# Side-chain edits at the interface of a minibinder and a DUF4440 protein

The surface covered by the binder lay mainly across the β-strands of a DUF4440 domain-containing protein from Methylophilaceae and extended onto a neighboring helix and loops. The starting design, a 65-residue minibinder, laid its first helix near the target's helix and its other two along the strands.

Target sequence: MTNSDFNAVATQLNQAWDAAFNVKDHAQVVSFYDDEATVLPAGAGQVNGKDALLTFWQGAIASGIVDHKLELIHAEADGNLAFQRGHWSAAVVNAEGQRQSFSGNVHLLYRKQADGNWKLLSHIWN

Starting binder sequence: SSPYEEYLEMFFKAKSLEAYIERLEEMLEEIKKENPNGKRLIEHVEESIEYYKEELAEEEEEEEQ

Predicted complex (target, then binder):
């Protein structure tokens, strides 16, 4: 596969991921990941595999992280792998209702599944 | 520290440029292992790595006073 425009696919994947996170459905968020996925958050830590991912994303939602948005800069597929460079943003609302916004860079690696769908194999951000 | 504070630090408190370059290098190794002929993806990740290495080199030049 050499001439696919993965930008459109990655845009749809970003929107689906954001929608799941923003309705607080951590199980649906984790459904976007490959069974062997690794998540490396901006700070310390490494999250490997679906059981750990369930705990991680549930904790992130419970901590008050809201309004997550993934914005595509560039994405490309080559064979059964694909890559995205993007920009993320999110906010935190504290117990007093005060809002603080954050943003940074994100890099994503996808692996094509047997059913033809793409799942996240690696998800890192700063 | 509360459990919520720990999650917020993991999510938002970025480590150094050097640490992030290491994470990108790990991603590059995964690409090479799975698809060693994937020159387009390798080049794409290498461009991101080079960007951050240039930023790190600028910091090192400032330290040579």
């Amino acid at each position: 596969m050499t001439n696919s425009d993965f930008n459109a696919v990655a845009t749809q994947l970003n929107q689906a991921w954001d929608a799941a996170f923003n309705v607080k459905d951590h199980a649906q968020v984790v459904s976007f990941y490959d069974d062997e996925a690794t998540v490396l958050p901006a700070g310390a830590g490494q999250v490997n595999g679906k059981d750990a991912l369930l705990t991680f994303w549930q904790g992130a939602i419970a901590s008050g992280i809201v309004d997550h948005k993934l914005e595509l800069i560039h994405a490309e597929a080559d064979g059964n792998l694909a890559f995205q460079r993007g920009h993320w943003s999110a906010a935190v609302v504290n117990a007093e209702g005060q809002r603080q916004s954050f943003s940074g860079n994100v890099h994503l690696l996808y692996r094509k599944q047997a059913d033809g769908n793409w799942k996240l194999l690696s998800h890192i951000w700063n | 520290s509360s459990p919520y504070e720990e999650y917020l630090e993991m999510f938002f408190k970025a480590k150094s440029l050097e640490a992030y370059i290491e994470r990108l290098e790990e991603m590059l190794e995964e690409i090479k292992k799975e698809n060693p002929n994937g020159k387009r993806l390798i080049e794409h990740v290498e461009e991101s790595i080079e960007y951050y290495k240039e930023e790190l080199a600028e910091e090192e030049e400032e330290e040579e006073q």

All structures and outcomes were computed by prediction, and none was measured. Each mutant was built on and compared with the template, meaning the best design up to that point. Edited residues always belong to the binder.

## 1. Tyr20Leu, Arg23Met and Leu41Arg

Carrying Tyr20Leu, Arg23Met and Leu41Arg, the binder was predicted to bind far worse than the template. Tyr20 had hydrogen-bonded to target His107 and the Ile124 backbone, Arg23 to the backbone of the target's Pro41–Gly43 loop, and Leu41 had rested against target Leu81 and Ala82. The mutant could not be placed reliably on the target, so its contacts could not show which edit was responsible. The starting design remained the template.

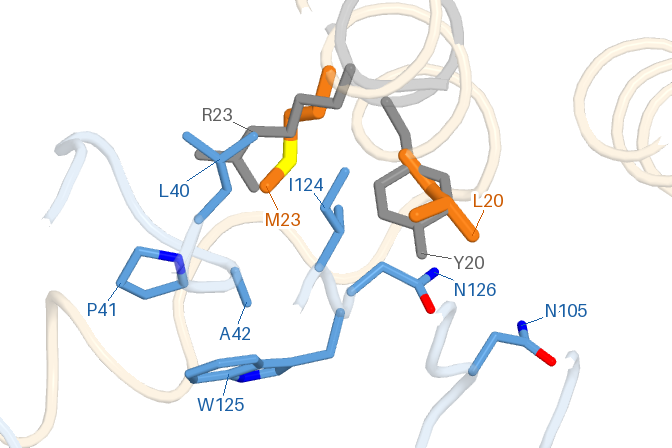
Tyr20Leu and Arg23Met near target Leu40, Pro41, Ile124 and Trp125, with old side chains gray, new ones orange and target residues blue. Each close-up shows one of several predicted models, with close polar atoms joined by dashes; the text follows the consensus of the predictions, so the two can differ.

## 2. Leu24Val

The Leu24Val variant was predicted to be less able to bind, and was set aside. In the second helix, leucine had reached both His107 and Ile124 of the target, whereas valine reached only His107. The shorter side chain probably left a nonpolar patch incompletely covered.

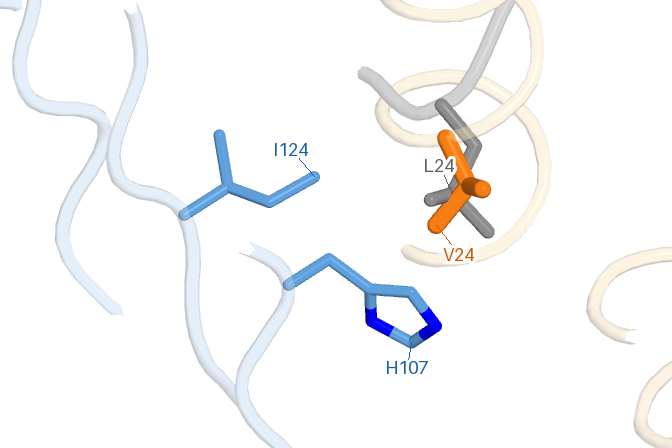
Leu24Val beside target His107 and Ile124.

## 3. Glu34Met

After Glu34Met, the binder was expected to hold the target more tightly, and this mutant became the template. At the end of the second helix, glutamate had touched target Leu81 and formed a salt bridge with Arg111. Methionine gave up the charge pair but lay against both residues and also reached target Leu121. A flexible nonpolar chain apparently suited this leucine-flanked site better than a carboxylate.

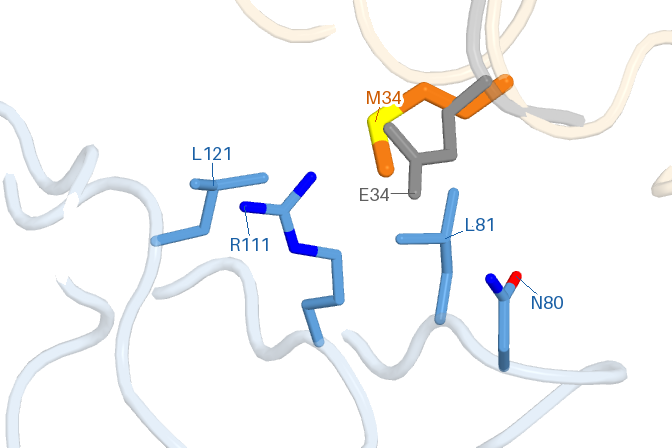
Glu34Met among target Leu81, Arg111 and Leu121.

## 4. Ile31Val, Gly38Ala and His44Gln

With Ile31Val, Gly38Ala and His44Gln, the binder was modelled as binding better, and all three edits were carried forward. Val31 kept target Leu109 but lost Leu81, while Gln44 kept target Phe83 without the histidine's hydrogen bonds to His74 and Glu76. In the loop, Ala38 settled against target Asp78, which gained hydrogen bonds from the binder backbone at Lys39 and Arg40. A better-seated loop may have outweighed the losses, although no edit was tested alone.

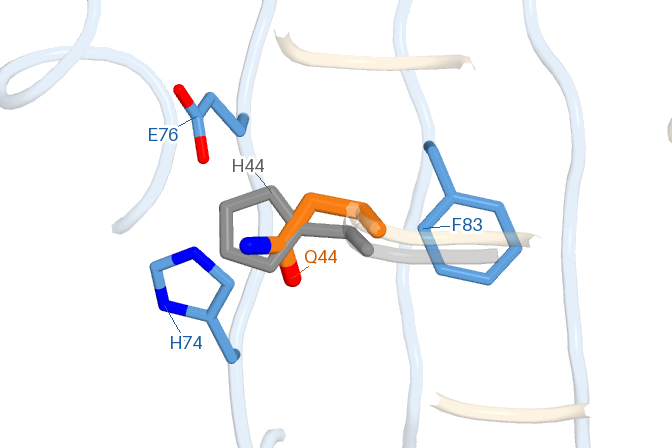
His44Gln near target His74, Glu76 and Phe83.

## 5. Asn35Asp

The Asn35Asp variant was thought to be about as able to bind as the template, and was not retained. Both side chains only grazed target Asp78 and Leu81, so this loop position was probably too peripheral for the added charge to matter.

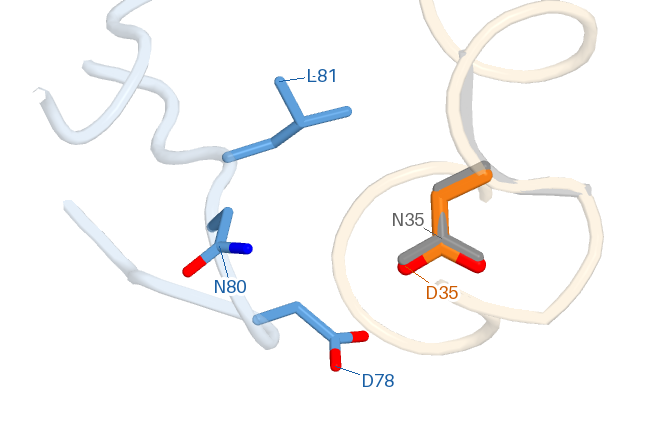
Asn35Asp near target Asp78, Asn80 and Leu81.

## 6. Met10Phe

After Met10Phe, the predicted hold on the target was looser, and the template stayed. Methionine, in the first helix, had touched target Phe56 while its backbone hydrogen-bonded to Ala42 and Gly43. Phenylalanine added contacts with target Pro41, Ala44 and Gly45 but lost the bond to Ala42. The rigid ring may have disturbed the backbone pairing at a cost that extra contact did not repay.

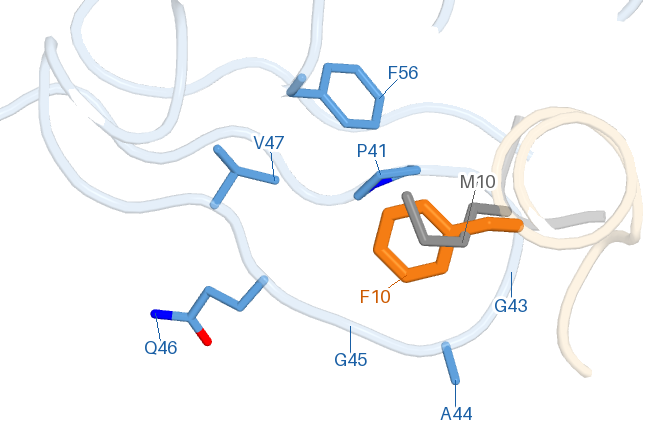
Met10Phe beside target Pro41, Gly43, Ala44, Gly45 and Phe56.

## 7. Tyr4Phe

Carrying Tyr4Phe, the binder was predicted to bind much like the template, which was kept. Either ring, near the start of the first helix, lay against target Ala62 and Ser63, suggesting that the hydroxyl contributed little.

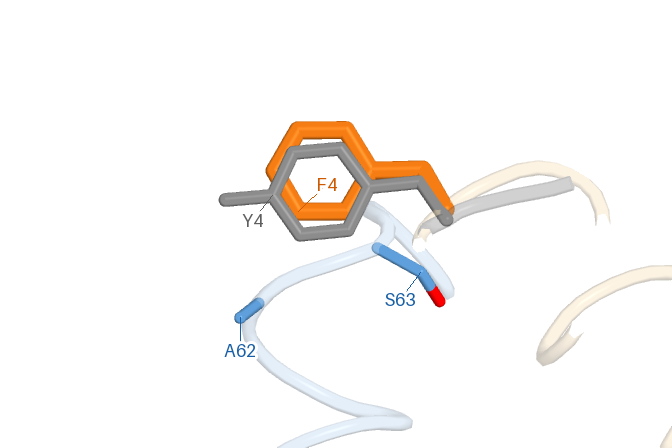
Tyr4Phe beside target Ala62 and Ser63.

## 8. Leu24Met

The Leu24Met variant left predicted binding about the same and was not adopted. Methionine preserved the contacts with target His107 and Ile124 and added Phe83. Taken with the valine result, this suggested that reaching Ile124 mattered, while reaching further brought little.

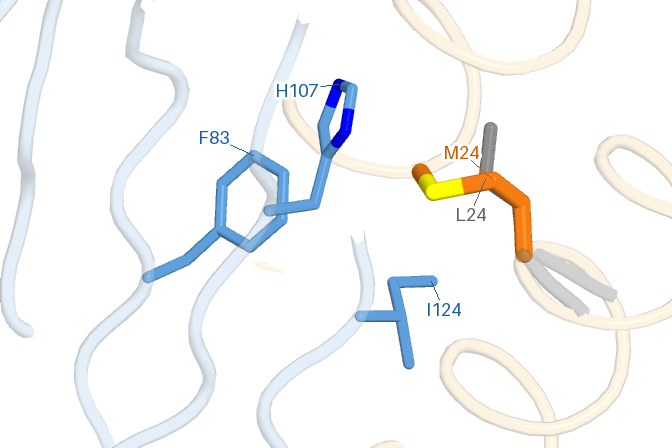
Leu24Met among target Phe83, His107 and Ile124.

## 9. Leu41Phe

After Leu41Phe, the binder was expected to hold on far more loosely, and the edit was discarded. From the third helix, phenylalanine met the same target residues as leucine (Glu76, Asp78 and Leu81–Phe83), plus Ala77. However, the binder backbone at Lys39 and Arg40 lost its hydrogen bonds to target Asp78, and binder Met27 lost target His107. The ring was probably too bulky for the site and displaced its neighbors.

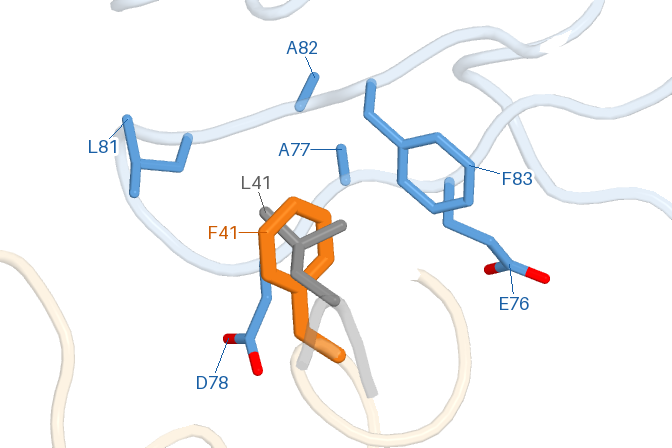
Leu41Phe against target Glu76–Asp78 and Leu81–Phe83.

## 10. Phe12Trp, Ala14Trp and Tyr20Asn

Carrying Phe12Trp, Ala14Trp and Tyr20Asn, the binder had a far lower predicted affinity, so the template was unchanged. Trp12 kept target Ile65, Trp88 and Phe102 but lost Ala90 and Val92. Trp14 only skimmed target Asn126, where alanine had sat closely. Asn20 hydrogen-bonded to that asparagine but gave up target His107, Ile124 and Trp125. Poor fit of the indoles and loss of the tyrosine ring were both plausible causes.

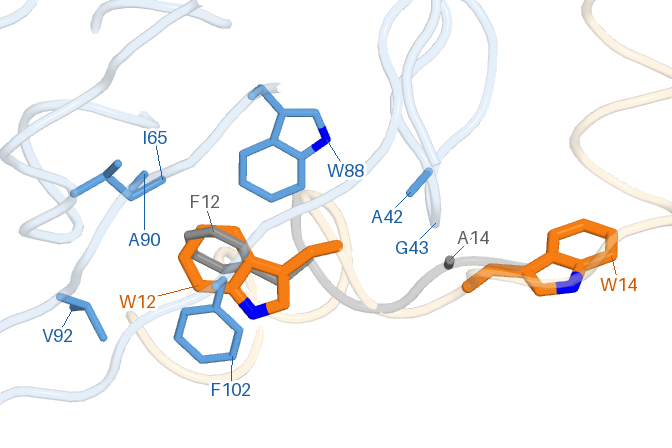
Phe12Trp and Ala14Trp near target Ala42, Ile65, Trp88, Ala90, Val92 and Phe102.

## 11. Tyr4Lys, Arg23Asn and Tyr52Phe

The variant with Tyr4Lys, Arg23Asn and Tyr52Phe was predicted to be better able to bind, and it became the template. Lys4 kept target Ser63 but not Ala62. Asn23 stayed against target Leu40 without the arginine's hydrogen bonds to the Pro41 and Gly43 backbone. Phe52 remained on target His107 and replaced a hydrogen bond to Asn105 with simple contact. Binder Met27 also reached target Leu108, but these mostly subtractive changes did not readily explain the gain, and no single edit could be credited.

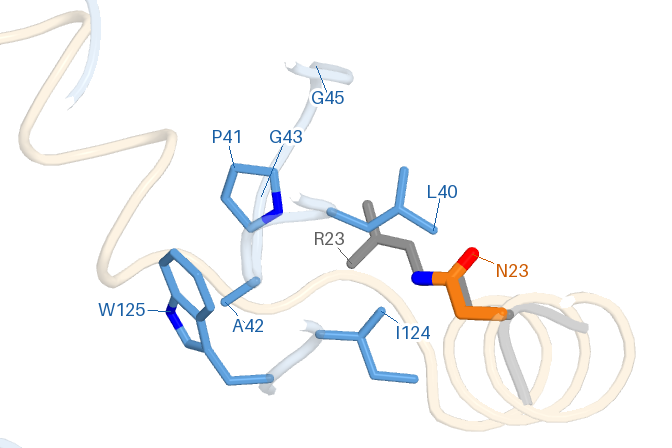
Arg23Asn near target Leu40, Pro41, Ala42 and Gly43.

## 12. Tyr7Asn, Leu41Tyr and Val45Phe

After Tyr7Asn, Leu41Tyr and Val45Phe, the modelled hold was far looser, and the edits were dropped. Asn7 hydrogen-bonded to target Gly59 and Ser63 but lost the tyrosine's bond to the Thr55 backbone and its contacts with Phe56 and Ala60. Tyr41 left target Glu76–Asp78 and Leu81 for Leu109, and Phe45 had no stable partner where valine had met target Phe83. The result was consistent with crowding at position 41, although both helices had been disturbed.

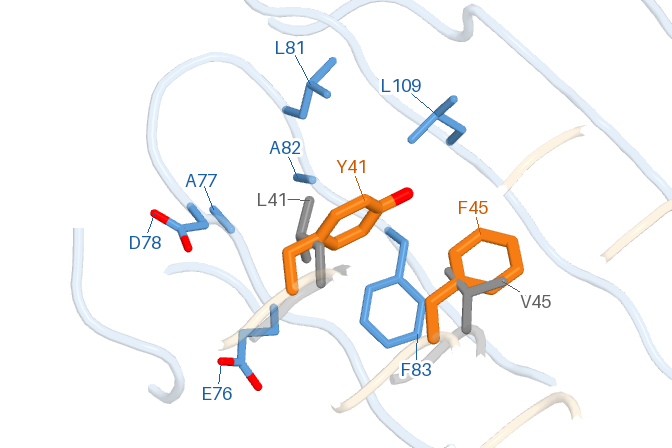
Leu41Tyr and Val45Phe near target Glu76, Asp78, Leu81, Phe83 and Leu109.

## 13. Glu26Arg, Ala38Trp and Leu41Tyr

With Glu26Arg, Ala38Trp and Leu41Tyr, the binder was predicted to bind far worse, and the template stood. Arg26 hydrogen-bonded to target Gln46, whereas glutamate had scarcely met the target. Trp38 spread over target Ala77, Asp78 and Leu81–Phe83, much of Leu41's former site, while Tyr41 shifted to hydrogen-bond with target His107. The binder also lost the backbone bond between its Lys15 and target Ala42, suggesting that the large rings had unseated distant parts of the interface.

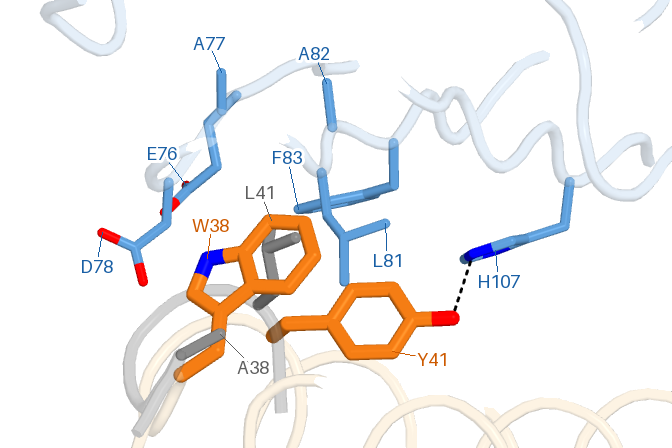
Ala38Trp and Leu41Tyr near target Asp78, Leu81, Phe83 and His107.

## 14. Phe11Leu, Tyr20His and Ala38His

The variant with Phe11Leu, Tyr20His and Ala38His was thought to be far less able to bind, and was not kept. Leu11 retained target Ile65 and Trp125 but exchanged Trp57, His68 and Trp88 for Phe56 and Ala60. His20 lost target His107 and Ile124. His38 gained hydrogen bonds to target Asn80 and the Asp78 backbone, which probably could not offset the smaller side chains at the two aromatic sites.

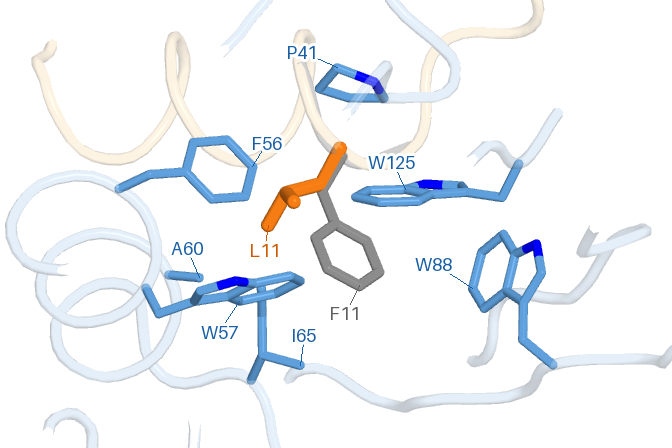
Phe11Leu among target Phe56, Trp57, Ala60, Ile65, Trp88 and Trp125.

## 15. Tyr20Phe, Lys39Thr and Phe52Ala

After Tyr20Phe, Lys39Thr and Phe52Ala, the binder was expected to hold on far more loosely, leaving the template in place. Phe20 touched the same target residues as tyrosine but could not hydrogen-bond to His107 or the Ile124 backbone. Ala52 fell short of target Asn105 and His107, while Thr39 made a backbone bond to target Asp78, which lysine had only brushed. The missing hydroxyl, the missing ring or both may have weakened the fit around target His107.

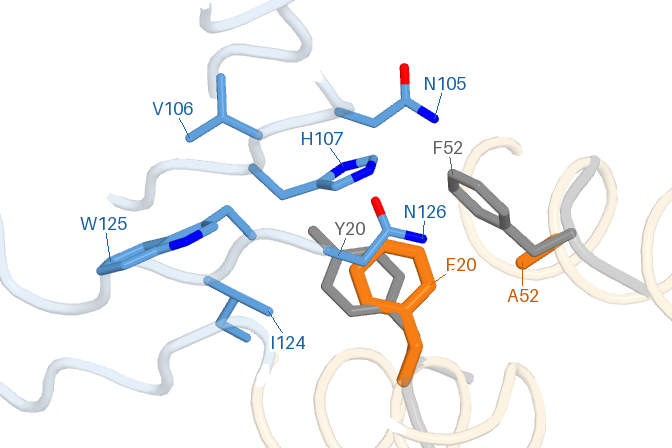
Tyr20Phe and Phe52Ala near target Asn105, His107 and Ile124–Asn126.

## 16. Tyr20Trp

Carrying Tyr20Trp, the binder was predicted to bind worse, and the edit was not adopted. Tryptophan still covered target His107 and Ile124–Asn126 and added Asn105, but it lost the tyrosine's hydrogen bonds, and binder Phe52 lost target His107. This single edit suggested that a larger aromatic surface could not replace a ring with a well-placed hydroxyl.

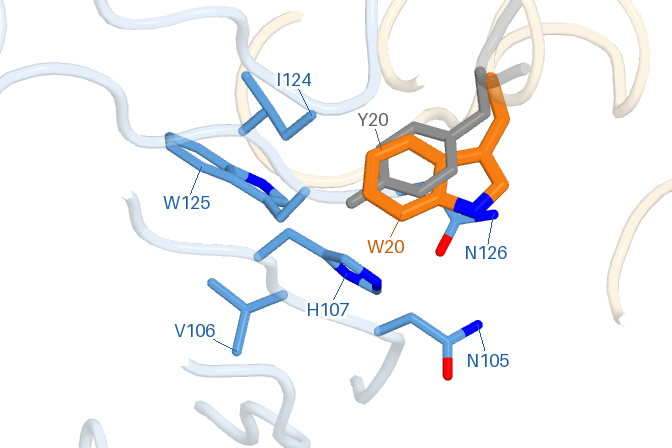
Tyr20Trp beside target Asn105, His107 and Ile124–Asn126.

## The final design and what the predictions favored

The best design was mutant 11, which combined Tyr4Lys, Arg23Asn, Ile31Val, Glu34Met, Gly38Ala, His44Gln and Tyr52Phe. It was predicted to bind far better than the starting design, with a confidently modelled interface.

Final binder sequence: SSPKEEYLEMFFKAKSLEAYIENLEEMLEEVKKMNPNAKRLIEQVEESIEYFKEELAEEEEEEEQ

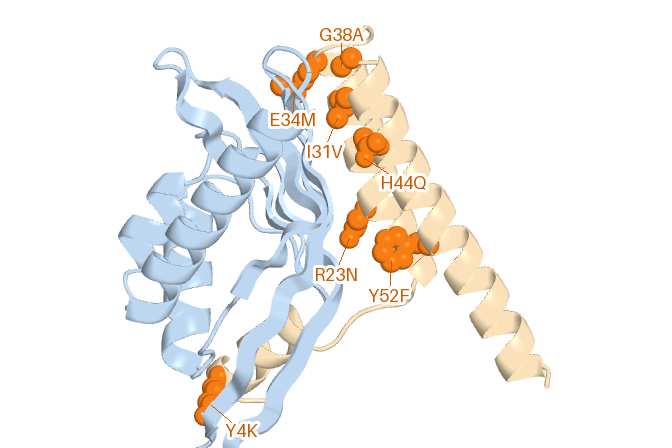
The final complex, with the target pale blue, the binder pale orange and side chains that differ from the start as orange spheres.

In the first helix, the predictions favored keeping Tyr7 against the target's helix and Phe11 and Phe12 in the hydrophobic region around target Ile65 and Trp88, although these were altered only alongside other edits. Position 10 preferred methionine to phenylalanine, with its backbone paired to the target's loop.

Over the strands, they favored tyrosine at 20, hydrogen-bonded to target His107 and Ile124, and a nonpolar chain at 24 long enough to reach Ile124. Methionine at 34 outperformed a salt bridge. Leucine at 41 suited the site around target Leu81–Phe83, and the best design paired it with a small residue at 38 and a ring at 52. Positions 4 and 35 tolerated the changes tried.

The changes to avoid were bulky rings at 41, shortening at 24 and replacement of Tyr20. Added contacts tended not to improve predicted binding when they displaced existing hydrogen bonds to the target's backbone or Asp78.